# Substitutions in a minibinder against a Paenibacillus DUF1643 protein

The binder covered a mixed surface on its target, a DUF1643 domain-containing protein from Paenibacillus. Strands and loops near the N-terminus lay beside a helix, presenting aromatic and aliphatic side chains bordered by charged ones.

Target sequence: MSRICFPKEIMSSPKRYYLRISWDKTKPILTALLLNPSKANHIKSDATSNFMVDFAKANGFGTLILVNVISFIEPKSTKLKLYNSAFDEINKKYVRRALKLGSEIIVGWGEKGEFAALQLSDLIEEFKYKMVCFRYNQNRSPTQATYMLRIMRKEKKEPQDLKVIKFEK

Starting binder, 84 residues: GFRMSPRARAMLEREAERQSRELFGDEFDLSEFTPSEIMEILRLLLYAILRANGMNYSYEDIYSDSLDSDFVDDFLDDYFRRRR

Structure prediction before any mutation:
């Protein structure tokens, strides 16, 4: 299993723009557009990235690309740190490339990601034809992957038991 | 503020392109970004490299006079030489 991220020095970087995890390059690519990056990188995994990899494997994919509506790895932040113009444009270019490469896109930025997702609305509309999500929150945002992982564990289900629905918001 | 030398910029540009090429292959290069976006990418990469090697700079320090360009040149020369 290969793991490649940008920047590679993610353990020391406040931002991650892109993470690619491959285990079978003969199979399709799943792109996940989530809320904000975890500490996962080219060396280390975390619970969310492992969950998304296991989900992708169970659904016949050979590569997972992780991108986010917010590039900061900030557990706590002011709105200013999560949402600056320089961050949006660089991140948007990485997101565009990831959305283009995926044969399917799973979205899951949650309620907290709605404002950041507005900056990507043109990309979301352009690639919506191949977008799915696990479920919608009450405000119609796509439920975060971390919440779905928690639900799966609580219900003692496996990644292959999870279903997706077309993203139509 | 900190002024990245042409030498440091060149080293960081090559590294940013190398990391991006691992992700995207030959289809990707930094020409997709504006000059200001490239500089922000290079500053982020410099910050991450400095921190990974035990240097205790803040993110704001890479925009300030507290970061010396000759030090950065020497540090990056050694860092990239060790990785070849």
């Amino acid at each position: 299993m290969s793991r490649i991220c940008f920047p590679k020095e993610i353990m020391s970087s406040p931002k991650r723009y892109y993470l690619r995890i491959s285990w079978d390059k003969t199979k399709p690519i799943l792109t996940a557009l989530l809320l904000n990056p975890s500490k996962a990188n080219h060396i280390k995994s975390d619970a969310t990235s492992n969950f998304m990899v296991d989900f992708a494997k169970a659904n016949g994919f050979g590569t997972l690309i992780l991108v986010n509506v917010i590039s900061f790895i900030e557990p706590k932040s002011t709105k200013l740190k999560l949402y600056n113009s320089a961050f949006d444009e660089i991140n948007k270019k990485y997101v565009r490339r990831a959305l283009k490469l995926g044969s399917e896109i799973i979205v899951g930025w949650g309620e907290k990601g709605e404002f950041a997702a507005l900056q990507l609305s043109d990309l979301i509309e352009e690639f919506k034809y191949k977008m799915v999500c696990f479920r919608y929150n009450q405000n119609r945002s796509p439920t975060q992957a971390t919440y779905m992982l928690r639900i799966m564990r609580k219900e003692k289900k496996e990644p292959q038991d999870l279903k997706v629905i077309k993203f139509e918001k | 503020g900190f002024r990245m030398s042409p030498r440091a910029r060149a080293m960081l540009e090559r590294e940013a392109e190398r990391q991006s090429r691992e992700l995207f292959g030959d289809e990707f290069d930094l020409s997709e970004f504006t000059p200001s976006e490239i500089m922000e990418i290079l500053r982020l990469l410099l910050y991450a490299i400095l921190r990974a090697n035990g240097m205790n700079y803040s993110y704001e320090d890479i925009y300030s006079d507290s970061l010396d360009s000759d030090f950065v040149d020497d540090f990056l020369d050694d860092y990239f030489r060790r990785r070849r």

All structures and binding changes were computed, not measured at the bench. Each candidate was made from the template, meaning the best design up to that point, and every substitution was in the binder.

## Candidate 1: E37D/A52L

In helix 2, Glu37 formed a salt bridge with target Lys93 and rested against Ile90, while Ala52 touched target Glu9 and Ser12. Engineered into the template, the pair loosened predicted binding. No reliable pose emerged. Aspartate may have been too short for the salt bridge, or leucine too bulky, but their effects were not separated.

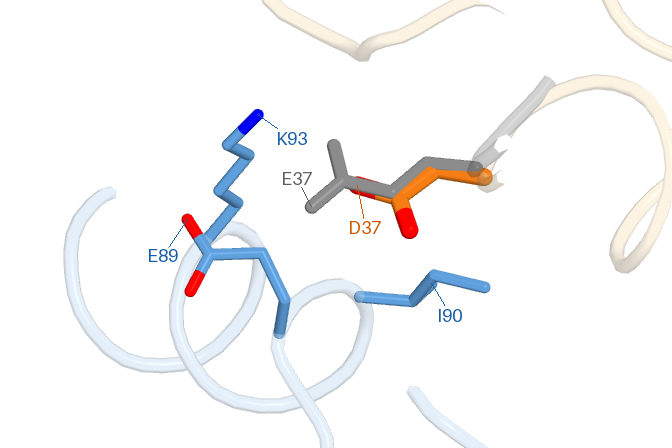
E37D beside target Glu89, Ile90 and Lys93, with the old side chain gray, the new one orange and target residues blue. In every panel, a dashed line is a polar contact in that particular model; the text follows the consensus of the predictions, so the two can differ.

## Candidate 2: E40L

Glu40, in helix 2, lay against target Ile90. Relative to the template, E40L made a poorer predicted binder. The complex could not be modelled confidently, so it was unclear why leucine failed beside a hydrophobic partner.

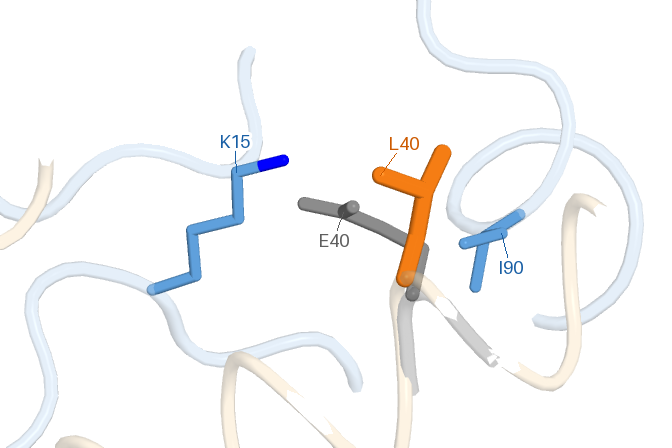
E40L near target Lys15 and Ile90.

## Candidate 3: Y59Q

Tyr59, in helix 3, contacted target Pro14. With Y59Q, predicted binding held, and the template stayed unchanged. Glutamine still reached the proline, suggesting that this contact did not require a ring.

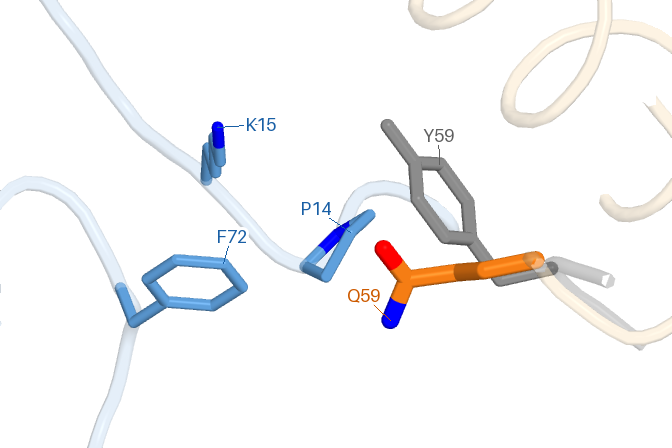
Y59Q near target Pro14, Lys15 and Phe72.

## Candidate 4: D26E/I38L

Neither Asp26, in the loop after helix 1, nor Ile38, in helix 2, had a persistent target contact. Predicted binding went up with this pair, and both substitutions entered the template. The new residues also stayed off the target, and binder Phe24 lost its contact with target Leu101. The contacts did not explain the gain, and neither substitution could be credited alone.

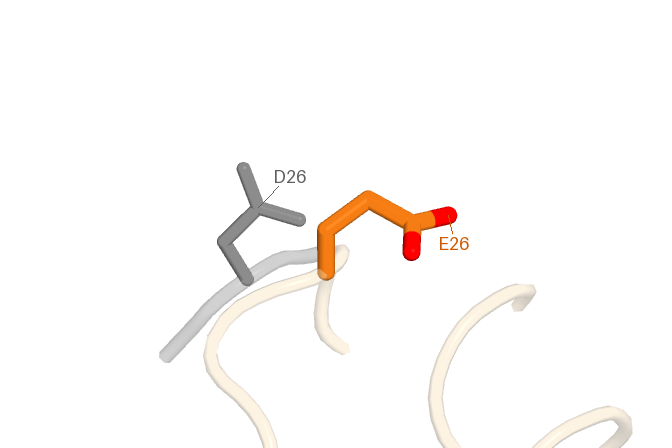
D26E, with no target residue close enough to draw.

## Candidate 5: Q19W

Gln19, in helix 1, lay against target Phe6 and Lys8, hydrogen bonding to the backbone of that lysine and to target Glu9. Built into the template, Q19W sharply loosened predicted binding. No dependable pose was found. Tryptophan probably could neither fit the space nor reproduce the bonds of an amide, which both donates and accepts.

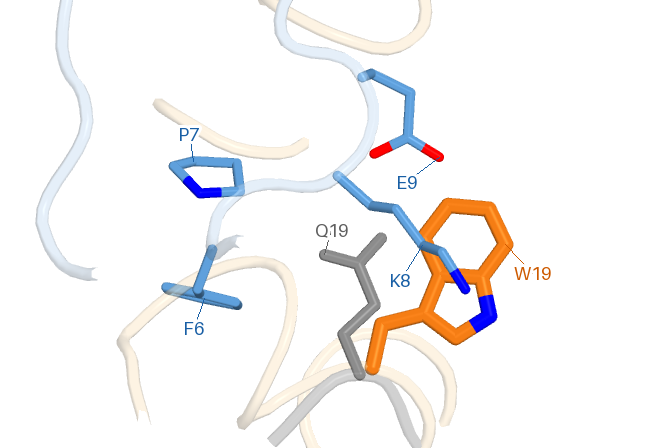
Q19W laid onto the earlier design's pose, beside target Phe6, Pro7, Lys8 and Glu9.

## Candidate 6: E22R/F33Y

Glu22, in helix 1, touched target Ile4 and formed a salt bridge with Lys8. Binder loop residue Phe33 nestled against target Ile90, Lys93 and Tyr94. Compared with the template, this was a far poorer predicted binder, with an uncertain pose. Arginine may have repelled target Lys8, and the added hydroxyl may have disturbed packing; either could have contributed.

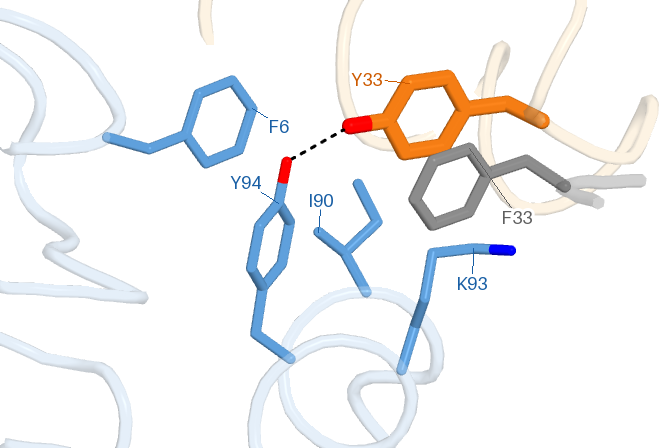
F33Y among target Phe6, Ile90, Lys93 and Tyr94.

## Candidate 7: Y47W

Tyr47, in helix 2, leaned on target Pro14. With Y47W, modelled binding worsened greatly. The binder could not be placed reliably. Aromatic rings often pack well on proline, but the larger indole may have crowded this target loop.

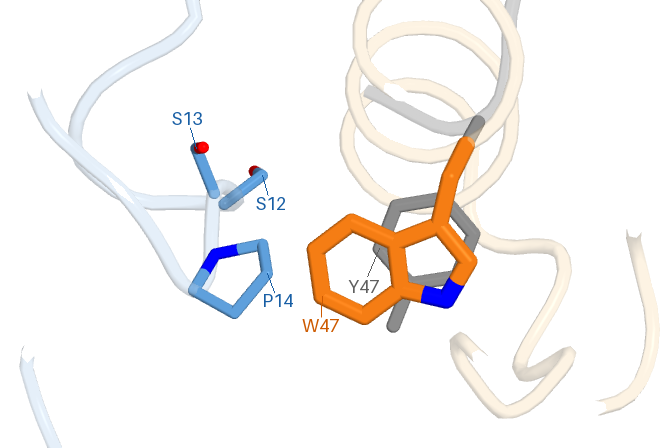
Y47W beside target Ser12, Ser13 and Pro14.

## Candidate 8: S20H

Ser20, in helix 1, only grazed target Phe6 and Tyr94. Predicted binding went up substantially, and S20H joined the template. Histidine packed against both rings and hydrogen bonded to the tyrosine, while binder Glu60 gained a contact with target Lys79. The imidazole probably filled space that serine had left open while supplying a polar partner for the tyrosine hydroxyl.

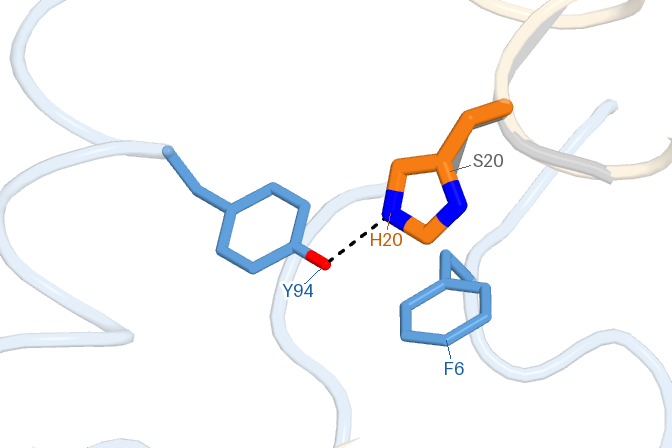
S20H beside target Phe6 and Tyr94.

## Candidate 9: F33Y

In this template, loop residue Phe33 contacted target Lys93 and Tyr94. Introduced alone, F33Y greatly loosened predicted binding. Tyrosine kept the lysine contact but traded packing on target Tyr94 for a hydrogen bond, and binder His20 also stopped packing on that ring. The hydroxyl apparently disrupted the aromatic cluster, which could also account for candidate 6 without any penalty from E22R.

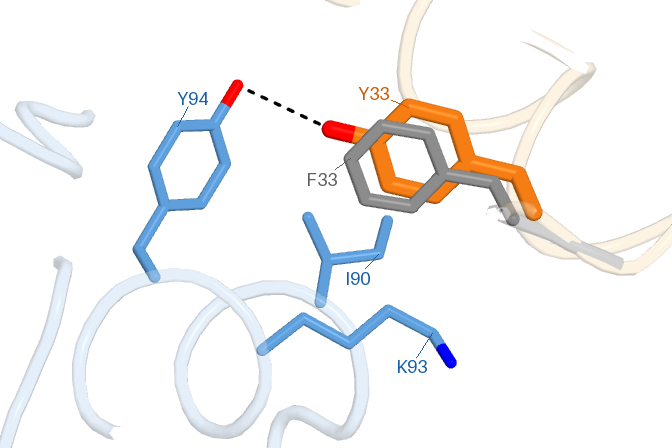
F33Y beside target Ile90, Lys93 and Tyr94.

## Candidate 10: P35E

Pro35, early in helix 2, made no lasting target contact. Relative to the template, P35E gave an equivalent predicted binder and was not kept. Glutamate likewise found no partner. Binder Glu60 lost target Lys79, and binder Tyr79 lost its hydrogen bond to target Glu9, suggesting that neither interaction mattered much.

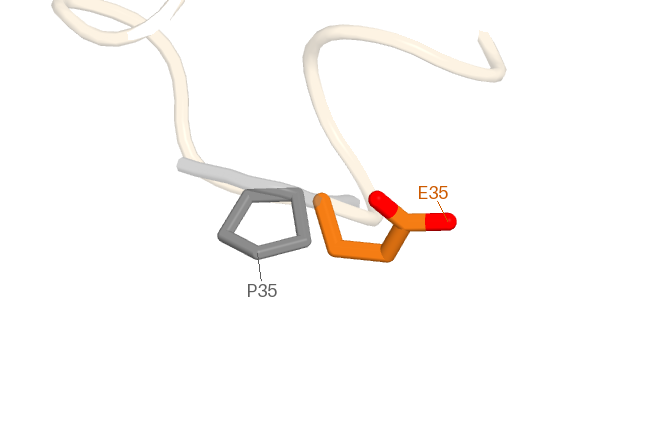
P35E, with no target residue near enough to show.

## Candidate 11: S36A

Ser36, in helix 2, also lacked a stable target contact. With S36A, computed binding held, and the template was retained. Alanine made no steady contact either, and the same two interactions of binder Glu60 and Tyr79 disappeared. The serine hydroxyl seemed dispensable.

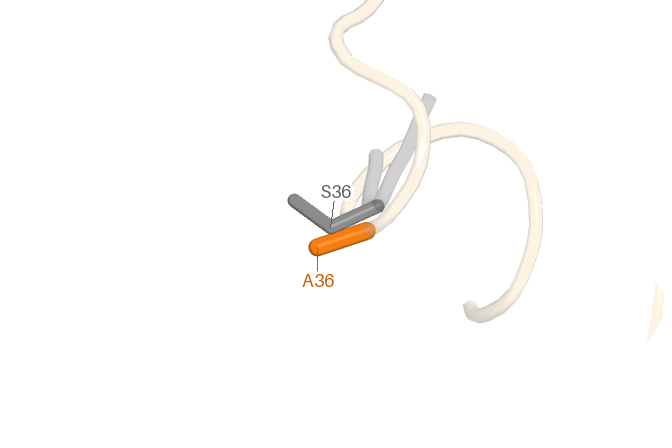
S36A, with no target residue within drawing range.

## Candidate 12: L23M/R51Q

Leu23, in helix 1, contacted target Ile4, Tyr18 and Arg20, while Arg51, in helix 2, touched target Ser12. Predicted binding stayed put, and the pair was not carried forward. Methionine reached target Ile4, Phe6, Tyr18 and Tyr94, with backbone hydrogen bonds to Tyr18 and Arg20. Binder Gln51 left the interface, while Tyr47 gained hydrogen bonds to target Ser12. Binder Gln19 and Glu22 lost their polar links to target Lys8, so gains and losses may have cancelled.

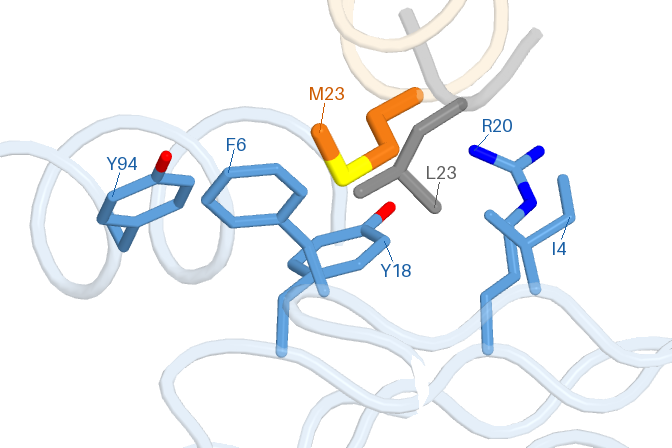
L23M among target Ile4, Phe6, Tyr18, Arg20 and Tyr94.

## Candidate 13: F24Y

Phe24, in helix 1, sat against target Tyr18, Tyr94 and Arg97. Engineered into the template, F24Y severely weakened predicted binding. Tyrosine kept two of those partners but lost target Tyr94. As at binder position 33, a hydroxyl that needs room and is costly to bury probably shifted the ring.

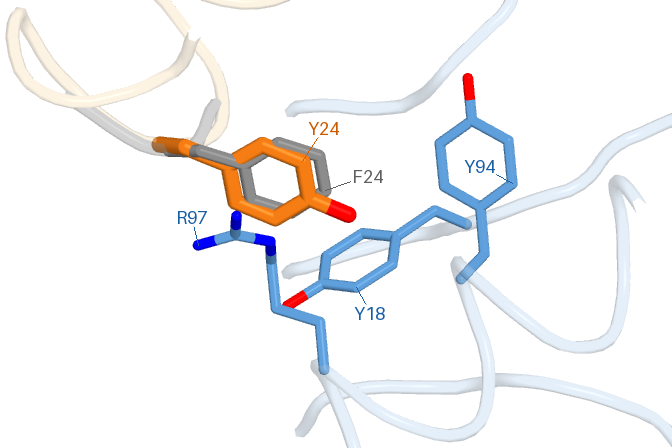
F24Y beside target Tyr18, Tyr94 and Arg97.

## Candidate 14: A48I

Ala48, in helix 2, touched target Glu9 and Ser13. Relative to the template, A48I made a better predicted binder and was adopted. Isoleucine contacted target Pro7 and Ser13, and binder Leu45 now reached target Phe6, although binder Leu44 lost target Tyr17. The larger aliphatic side chain probably fitted more snugly against the target loop.

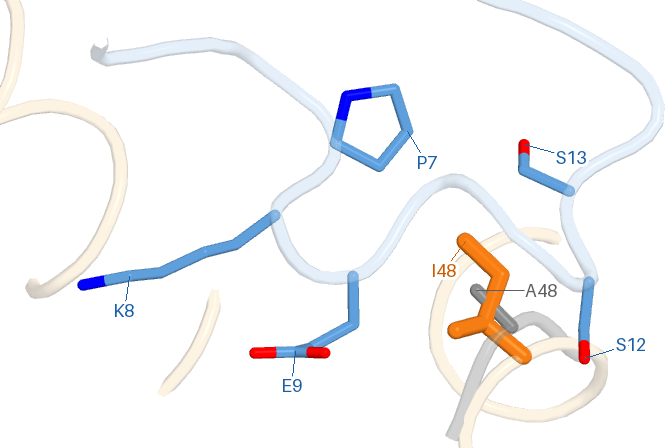
A48I near target Pro7, Lys8, Glu9, Ser12 and Ser13.

## Candidate 15: L23F

Leu23 still lay against target Ile4, Tyr18 and Arg20, with a backbone hydrogen bond to the arginine. With L23F, predicted binding worsened sharply. Phenylalanine contacted target Ile4, Cys5, Phe6 and Lys8, abandoning Tyr18 and Arg20, and binder Leu45 lost target Phe6. The rigid ring probably could not settle where leucine and flexible methionine had.

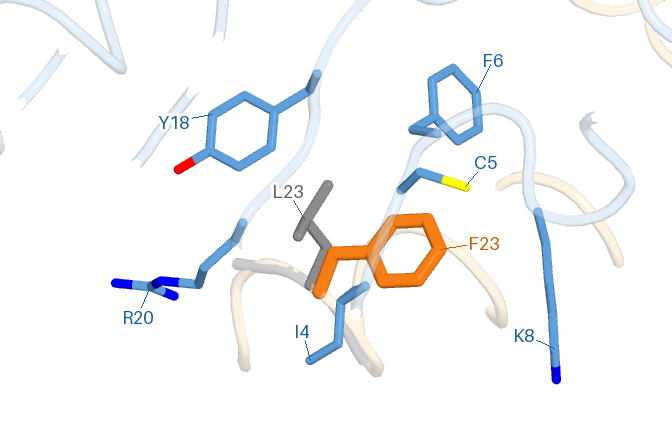
L23F among target Ile4, Cys5, Phe6, Lys8, Tyr18 and Arg20.

## The final design and what the target wants

The best design carried S20H/D26E/I38L/A48I. It had a confidently modelled interface and was predicted to bind far better than the start.

Final sequence: GFRMSPRARAMLEREAERQHRELFGEEFDLSEFTPSELMEILRLLLYIILRANGMNYSYEDIYSDSLDSDFVDDFLDDYFRRRR

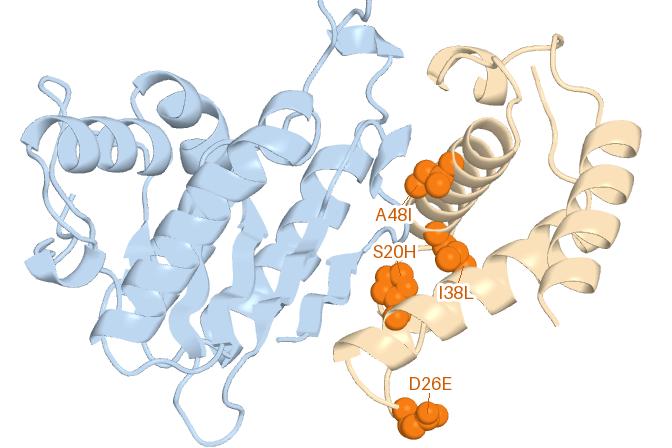
The whole final complex, with the target pale blue, the binder pale orange and side chains that differ from the start as orange spheres.

The predictions favored close packing around target Phe6 and Tyr94. On the binder, that meant histidine at 20 to pack and hydrogen bond, phenylalanine at 24 and 33, and leucine at 23, where methionine was tolerated alongside R51Q. Along the target loop from Pro7 to Lys15, they favored binder glutamine at 19, tyrosine at 47 and isoleucine at 48. Binder Ile41, Leu44 and Leu45 completed the hydrophobic face but were never varied.

At the rim, binder Glu22, Glu32 and Glu37 paired with target Lys8, Arg97 and Lys93, respectively, although no candidate isolated those bridges. Glutamate was preferred to leucine at binder position 40, while 35, 36 and 59 tolerated the changes tried. The predictions argued against tryptophan at 19 or 47, phenylalanine at 23, and tyrosine at 24 or 33.